# Binder design notes: a Suillus ricin B-type lectin domain

Target (Ricin B lectin domain-containing protein from Suillus, possibly one domain of it): MSGFCGRVTNVKYYDVPLTVDDGGDEWTGIYRWDEPTQTHLMAVKNNAAADTYLAWDDDMMAGTSDREYWWNLFTTQGKMAFRVPNKPGSTEGFYTLHMEADLSIILKYQVGDPTDAQLWTVLDE

Starting binder (a 67-residue minibinder): RRRRSNKEWMYRIYYARVEEMIEKPELVKKLSESQKRHFDEVLEEAADYFGSPSAKLMLEKFRRLAQ

Predicted complex (target, then binder):
């Protein structure tokens, strides 16, 4: 199912779009519904770099994978959060893609609705 | 050229879920209370965004199912 295509910016720190070295700043969000968990899922693919998907690593840092990583998708007011549930089926706490003031991108544990630093928007053309 | 909107696809994925719940009401029981609250929030946003009777009806149908 279709999702988005474009540049992705953080709602709080919006000067620098989400970018991968040698891959650029355009992404495609690929939507999937996961019936067992009743959740919206999204894989976030770099449009230029081959087999490059937004993911995270063991240090809770944003990174890329050569395989699809299916984020738990949360949306509010035209903005997105990309989340990892702390337990299978959890609806309360999530490690959430979060931009820090120094523009580093981490997974930050969040209970409740995502903060502006954890919300992302797509620039349409 | 028709503009593709970030908000529109975000609402349509929720509409697709509600349409399934209308056909299979037992699916709404799989939602947690926090998930039901979030559906309600997004469907309310969608009703405001589209401003149509059908969008408002989708919100009302979901609320009835989620009681």
């Amino acid at each position: 199912m279709s999702g988005f295509c474009g540049r992705v910016t953080n709602v709080k720190y919006y000067d620098v779009p989400l970018t991968v070295d040698d891959g650029g700043d355009e992404w495609t969000g690929i939507y999937r519904w996961d019936e067992p968990t009743q959740t919206h899922l999204m894989a976030v693919k770099n449009n230029a770099a081959a087999d490059t998907y937004l993911a995270w690593d063991d240090d809770m840092m944003a990174g890329t994978s050569d395989r699809e990583y299916w984020w738990n998708l949360f949306t509010t007011q035209g903005k997105m959060a990309f989340r990892v549930p702390n337990k299978p089926g959890s609806t309360e706490g999530f490690y959430t893609l979060h931009m820090e003031a120094d523009l580093s991108i981490i997974l930050k544990y969040q209970v409740g609705d995502p903060t502006d630093a954890q919300l992302w928007t797509v620039l349409d053309e | 050229r028709r503009r593709r909107s970030n908000k529109e696809w975000m609402y349509r994925i929720y509409y697709a879920r509600v349409e399934e719940m209308i056909e299979k009401p037992e699916l709404v029981k799989k939602l947690s209370e926090s998930q039901k609250r979030h559906f309600d929030e997004v469907l309310e946003e969608a009703a405001d965004y589209f401003g149509s009777p059908s969008a408002k009806l989708m919100l009302e149908k979901f609320r009835r199912l989620a009681q």

Ricin B-type lectin domains are best known for binding sugars. The site used here lies mostly on the target's strands. Gly3, Phe4, Tyr31, Trp33, Met42, Leu73, Phe74 and Met80 give it a greasy, aromatic character. Around them sit polar groups: Gln38, His40, Thr75, Thr76, Gln77 and Thr91. Glu35, Asp124 and Glu125 add negative charge.

The binder is helical. Helix 1 and helix 3 supply most of its contacts, and the loop before helix 3 reaches Thr91.

No binding was measured for any design here; structures and effects alike are computed. Each variant was compared with the best design so far, which at first was the starting binder.

## 1. A16E

So, against the best design so far, the A16E variant was predicted to bind tighter. Ala16, on helix 1, had no steady contact with the target. Glu16 was longer and charged, but it only brushed the target's Ser2. That light touch does not really explain the gain. A16E was carried forward.

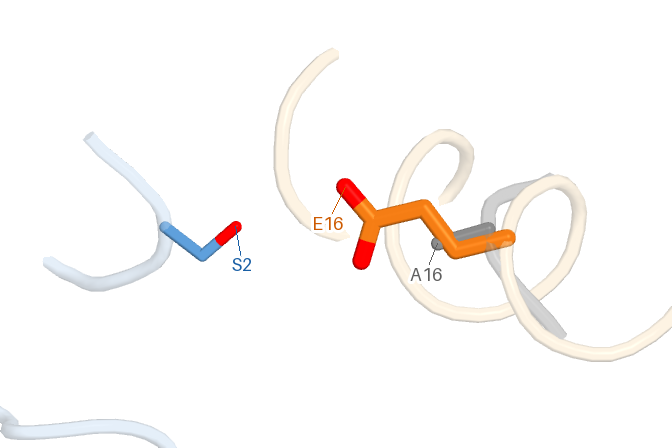
A16E, with the old side chain in gray, the new one in orange and the target's Ser2 in blue. Dashes in these pictures mark polar contacts in a single prediction; some don't hold up in repeat predictions, and the text doesn't count them.

## 2. Q35V

Q35V was predicted to be strongly unfavorable for binding. Gln35, on helix 3, used its side chain to hydrogen-bond the backbone of the target's Gln38, and it also packed against Thr91. Val35 kept only a faint contact with Thr91. Nearby, the binder's Ser32 lost its hydrogen bond and packing to Thr91, while Tyr14 gained a hydrogen bond to Thr75. The likely reason for the drop is that valine's nonpolar side chain cannot hydrogen-bond. The mutation was dropped.

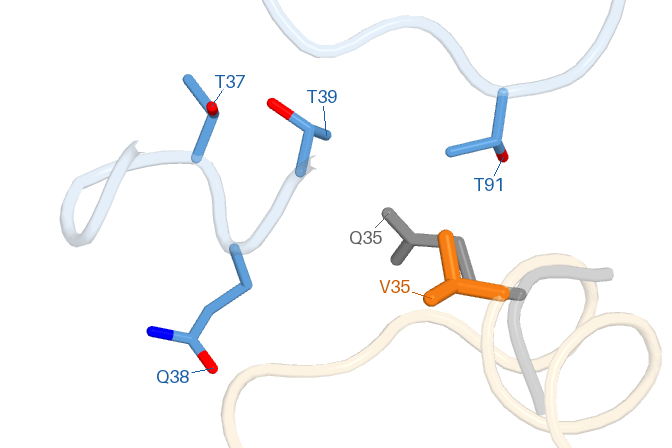
Q35V, shown with the target's Thr37, Gln38, Thr39 and Thr91.

## 3. Y14W/Q35V

Evaluated Y14W/Q35V: this binder was predicted to bind far more weakly than the best design so far. On helix 1, Trp14 kept Tyr14's packing on the target's His40 and added a hydrogen bond to Thr75. On helix 3, Val35 again lost the hydrogen bond to Gln38's backbone, and the contacts of Ser32 and Ser34 with Thr91 thinned out. Since Q35V alone fared just as badly, it probably accounts for much of the loss. What Y14W did by itself was not isolated. Neither mutation was kept.

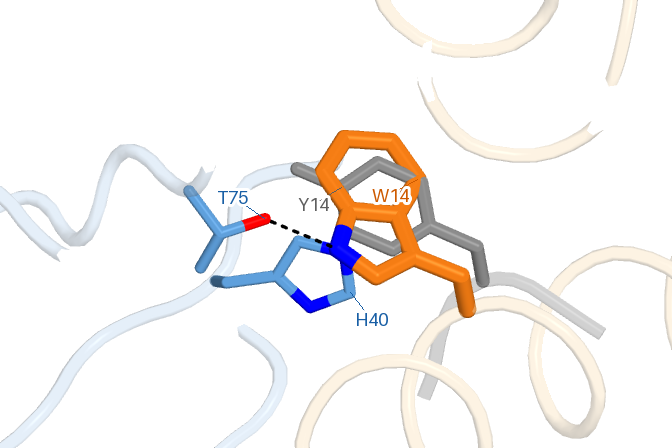
Y14W, shown with the target's His40 and Thr75.

## 4. W9V

For W9V, predicted binding to the target was far lower. Trp9, on helix 1, packed against five target residues: Gly3, Phe4, Met42, Leu73 and Met80. The model gave no reliable placement for the Val9 variant, so its new contacts cannot be read. A plausible reason is size: valine is much too small to cover the same greasy surface. Trp9 stayed.

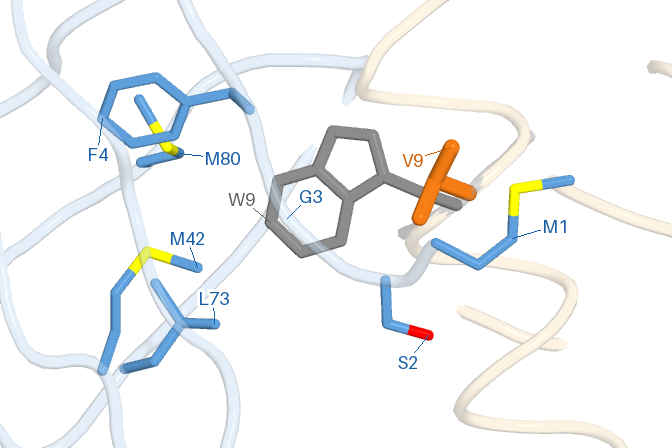
W9V, laid onto the earlier design's pose, with the target's Met1, Ser2, Gly3, Phe4, Met42, Leu73 and Met80.

## 5. S32L

Re: S32L on this binder, it was predicted to bind the target much more loosely. Ser32 sits in the loop before helix 3, where it hydrogen-bonded and packed against the target's Thr91. The variant could not be placed dependably. Leucine is bulkier and its side chain cannot hydrogen-bond, which probably suits a threonine partner poorly. Ser32 was retained.

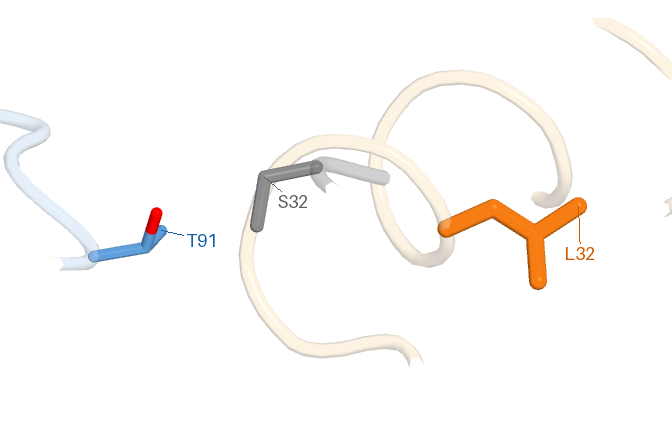
S32L, laid onto the earlier design's pose, with the target's Thr91.

## 6. M10V

So, the M10V variant was predicted to bind weaker than the best design so far, though the loss was less severe than for S32L. Met10, on helix 1, packed on the target's Thr75, Gly78, Lys79 and Met80. Val10 reached only Thr75. Gln35 and Leu31 picked up contacts with Thr37 and Gln38, but Arg17 lost His40, and Ser32 and Ser34 lost hydrogen bonds at Thr91. Valine's shorter side chain probably covers too little here. Met10 stayed.

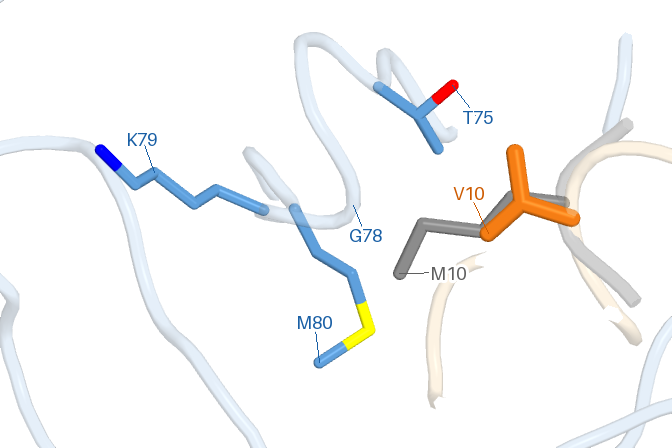
M10V, shown with the target's Thr75, Gly78, Lys79 and Met80.

## 7. E45I

E45I was predicted to be strongly unfavorable for binding. Glu45, on helix 3, hydrogen-bonded the target's Thr76 and the backbone of Gln77, and also packed on Gln77. No trustworthy pose came back for Ile45. Its side chain is nonpolar, so it could not replace those hydrogen bonds, which may be the reason. Glu45 was kept.

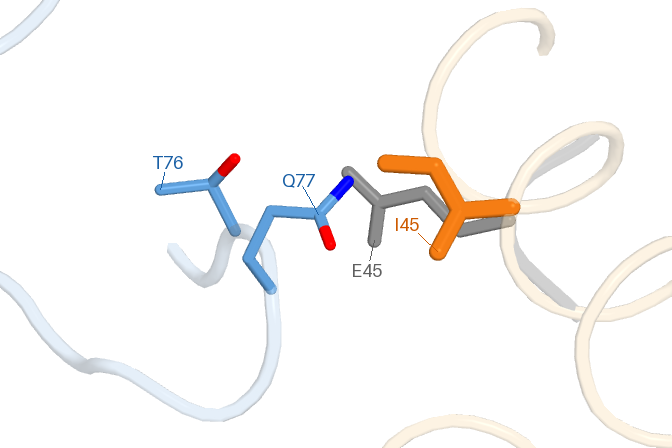
E45I, laid onto the earlier design's pose, with the target's Thr76 and Gln77.

## 8. H38W

Evaluated H38W: this binder was predicted to bind far more weakly than the best design so far. His38, on helix 3, packed on the target's Phe74 while its side chain hydrogen-bonded the backbone of Thr75. The Trp38 variant had no dependable placement. Both side chains are aromatic, so tryptophan's greater bulk is the likelier problem. His38 remained.

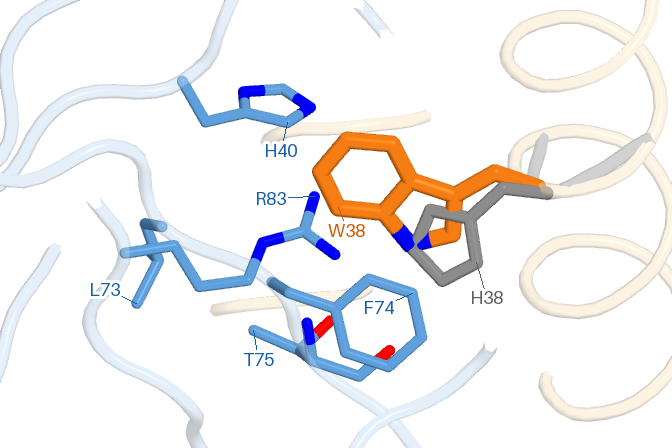
H38W, laid onto the earlier design's pose, with the target's His40, Leu73, Phe74, Thr75 and Arg83.

## 9. I13V

For I13V, predicted binding to the target was lower. Ile13, on helix 1, packed on the target's Tyr31 and His40; Val13 held on to Tyr31 alone. Trp9 gained Tyr31 but gave up Met80, Met10 lost Lys79, and Arg17 lost His40. Valine is slightly smaller than isoleucine, which may be enough to weaken the packing. Ile13 was kept.

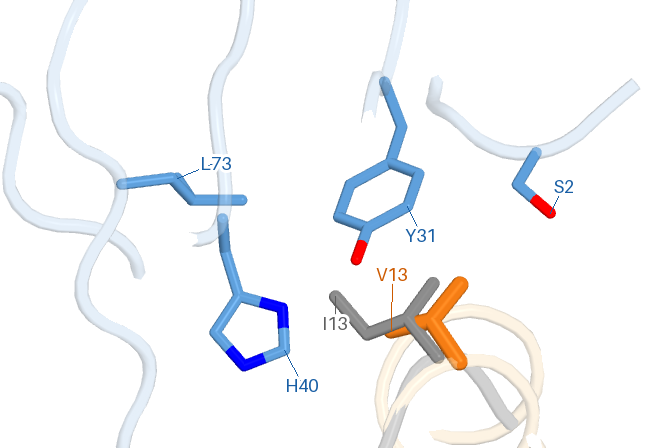
I13V, shown with the target's Ser2, Tyr31, His40 and Leu73.

## 10. K7F/W9V

Re: K7F/W9V on this binder, the pair was predicted to bind the target much more loosely. Both positions are on helix 1. Lys7 packed on the target's Gly78, and Trp9 covered Gly3, Phe4, Met42, Leu73 and Met80. Neither new side chain could be placed reliably. Loss of the large Trp9 is the probable main cause, given the similar result for W9V alone; the effect of K7F remains unknown. Both mutations were dropped.

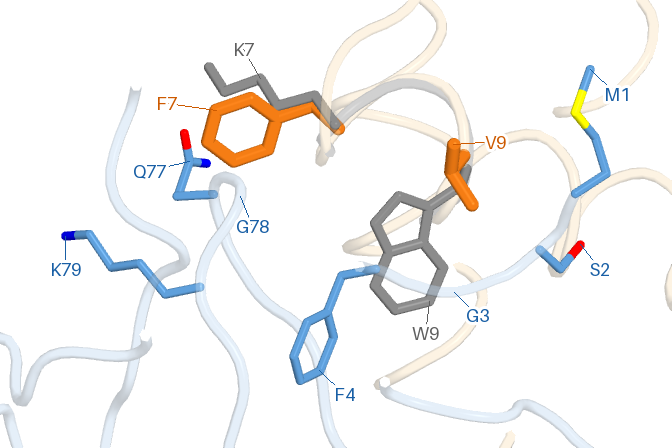
K7F/W9V, laid onto the earlier design's pose, with the target's Met1, Ser2, Gly3, Phe4, Gln77, Gly78 and Lys79.

## 11. I13M

So, the I13M variant was predicted to bind tighter than the best design so far. Where Ile13 had packed on the target's Tyr31 and His40, Met13 kept both and added Leu73, and its backbone hydrogen-bonded His40. Glu16 now hydrogen-bonded Tyr31, and Lys30 formed a salt bridge with Glu35. Against that, Ser32 lost its contacts with Thr91 and Arg17 lost His40. Methionine's longer side chain probably helps it reach more of the greasy surface. I13M joined A16E in the best design so far.

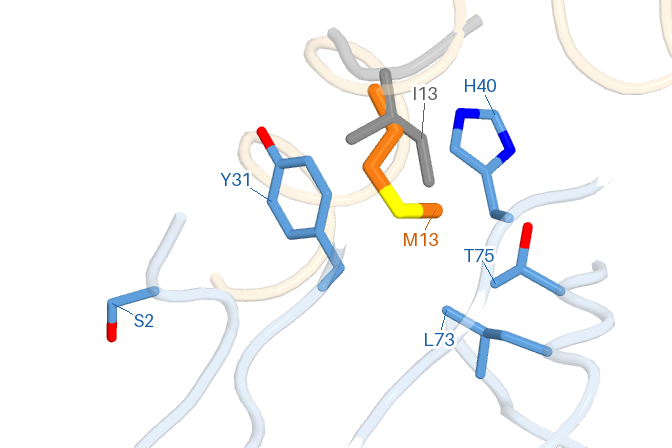
I13M, shown with the target's Ser2, Tyr31, His40, Leu73 and Thr75.

## 12. M13Y/Y14E

M13Y/Y14E was predicted to be strongly unfavorable for binding. Met13 packed on the target's Tyr31, His40 and Leu73, and its neighbor Tyr14 packed on His40. No reliable pose was found for the double variant. One possible reason is that the pair traded Tyr14's aromatic ring for a charged side chain, but the two mutations were not separated. Neither was kept.

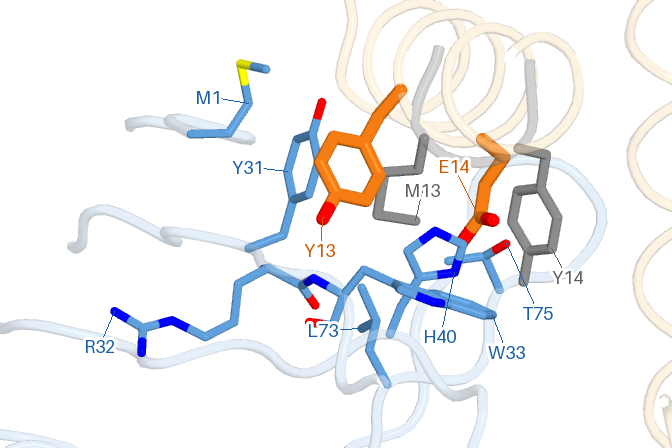
M13Y/Y14E, laid onto the earlier design's pose, with the target's Met1, Tyr31, Arg32, Trp33, His40, Leu73 and Thr75.

## 13. M10Q/E45R

Evaluated M10Q/E45R: this binder was predicted to bind far more weakly than the best design so far. Met10 packed on the target's Thr75, Gly78, Lys79 and Met80, while Glu45 hydrogen-bonded and packed on Gln77. The new side chains had no dependable placement. The pair put a polar group in a greasy contact and reversed a charge, and either could have done the harm. Both original residues stayed.

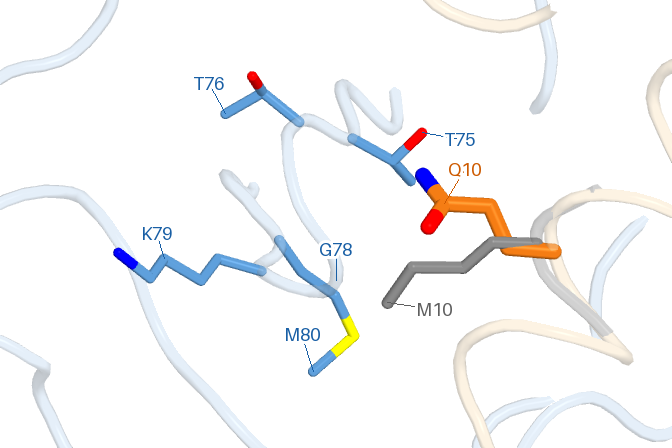
M10Q, laid onto the earlier design's pose, with the target's Thr75, Thr76, Gly78, Lys79 and Met80.

## 14. W9V

For W9V, now tested with Met13 and Glu16 in place, predicted binding to the target was far lower. Trp9 had by this point added packing on Tyr31 and a side-chain hydrogen bond to Gly3's backbone, alongside Phe4, Met42, Leu73 and Met80. The variant again lacked a trustworthy pose. Valine's small size remains the simplest explanation. Trp9 was retained.

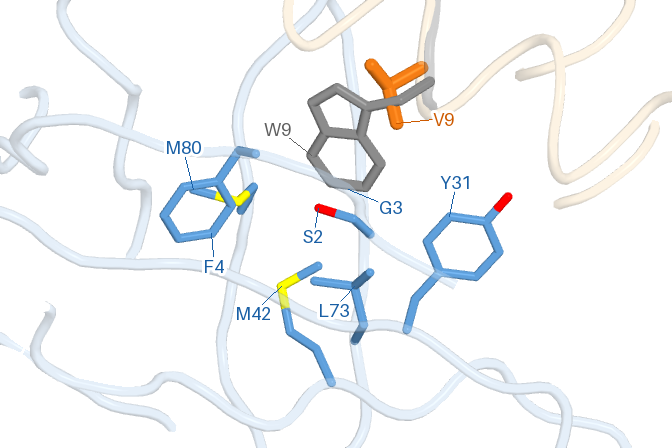
W9V, laid onto the earlier design's pose, with the target's Ser2, Gly3, Phe4, Tyr31, Met42, Leu73 and Met80.

## 15. Y14W/S32T

Re: Y14W/S32T on this binder, the pair was predicted to bind the target more tightly. Trp14 kept the packing on the target's His40 and gained a hydrogen bond to Thr75. In the loop, neither Ser32 nor Thr32 had a steady target contact. Ser5 gained a hydrogen bond to Asp124 and Glu45 packed on Thr76, while Met13's backbone lost its hydrogen bond to His40. The new contact suggests that Trp14 contributed, but the two mutations were not tested apart. Both were carried forward.

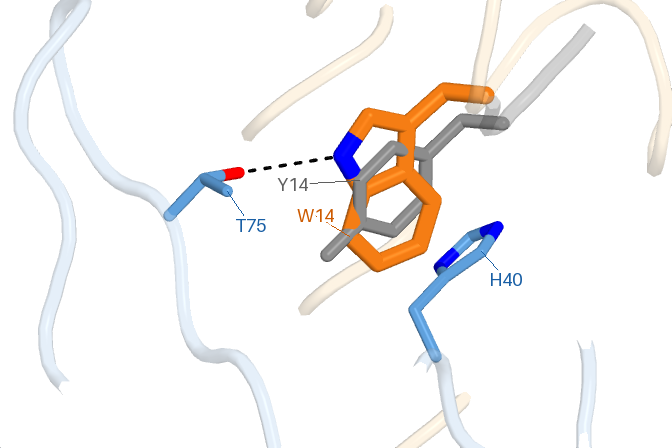
Y14W, shown with the target's His40 and Thr75.

## 16. R2H/Q35L

So, the R2H/Q35L variant was predicted to bind much weaker than the best design so far. Arg2, near the start of the chain, only grazed the target's Asp124. Gln35's side chain hydrogen-bonded the backbones of Thr37 and Gln38. The variant could not be placed reliably. Leucine cannot make those hydrogen bonds, a likely reason that also fits Q35V, though R2H was not tested alone. Neither mutation was kept.

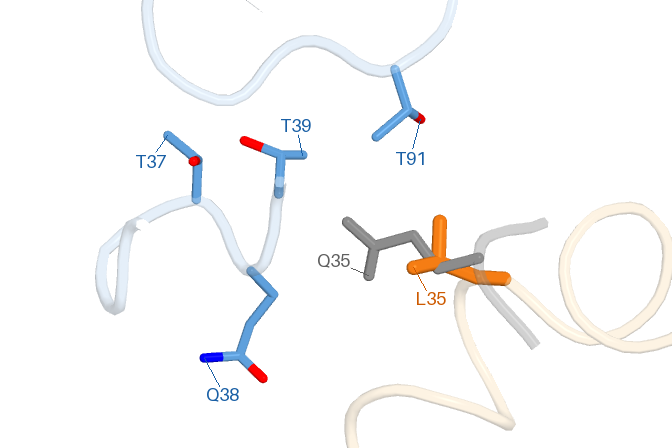
Q35L, laid onto the earlier design's pose, with the target's Thr37, Gln38, Thr39 and Thr91.

## 17. E45K

E45K was predicted to be strongly unfavorable for binding. Glu45 packed on the target's Thr76 and Gln77 and hydrogen-bonded both the side chain and the backbone of Gln77. Lys45 had no dependable pose. Lysine can hydrogen-bond too, so the loss of negative charge may matter more here, though the contacts do not settle it. Glu45 stayed.

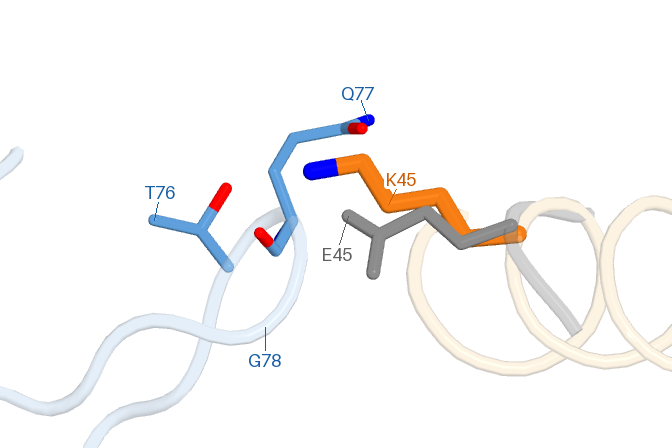
E45K, laid onto the earlier design's pose, with the target's Thr76, Gln77 and Gly78.

## 18. W9V

Evaluated W9V, this time alongside Trp14 and Thr32: the binder was predicted to bind far more weakly than the best design so far. Trp9 was packing on the target's Gly3, Phe4, Tyr31, Met42 and Met80. Once more, Val9 gave no reliable pose, and its small size is the probable reason. Trp9 was kept.

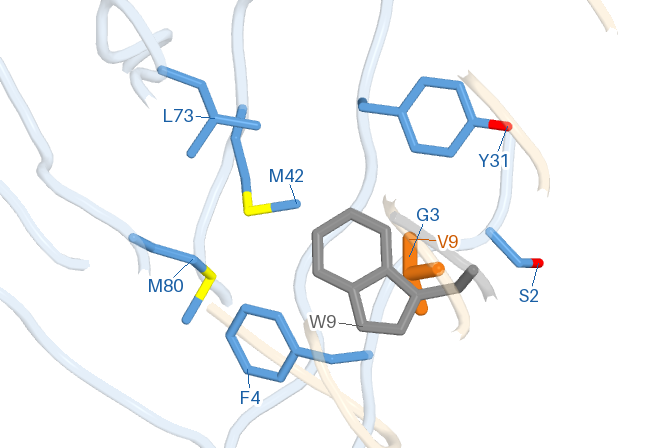
W9V, laid onto the earlier design's pose, with the target's Ser2, Gly3, Phe4, Tyr31, Met42, Leu73 and Met80.

## The final design

The overall best was the variant from section 15, which carries I13M, Y14W, A16E and S32T. It was predicted to bind far more strongly than the starting binder.

Final binder: RRRRSNKEWMYRMWYERVEEMIEKPELVKKLTESQKRHFDEVLEEAADYFGSPSAKLMLEKFRRLAQ

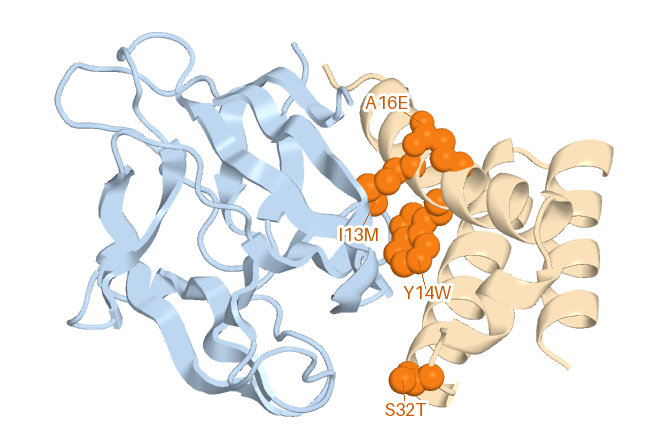
The whole final complex, target in pale blue and binder in pale orange, with the side chains that differ from the start as orange spheres.

## What this target wants from a binder

The predictions favor a helix 1 that lays large, greasy side chains over the target's strands. Position 9 is the clearest case: tryptophan covers the patch around Gly3, Phe4 and Met42, and valine was predicted to fail in every background tried. Position 10 favors methionine over the shorter valine; glutamine also looks poor, but it was tested only alongside E45R. At position 13, methionine was predicted to beat isoleucine, and isoleucine to beat valine, so reach seems to pay. Tyrosine there remains unresolved, because it came with Y14E.

Position 14 appears to suit an aromatic residue facing His40 and Thr75. Tryptophan is promising, though its gain came together with S32T. Glu16 was predicted to help, and in the final model it contacts Tyr31.

Helix 3 needs polar side chains that match the target's edges. Gln35 should be able to hydrogen-bond the backbones of Thr37 and Gln38, so valine and probably leucine are best avoided. His38 fits between Phe74 and Thr75 better than tryptophan does. Glu45 suits Thr76 and Gln77; isoleucine and lysine were both predicted to be costly, and arginine did poorly as part of a pair. In the loop, position 32 favors a small polar residue over leucine.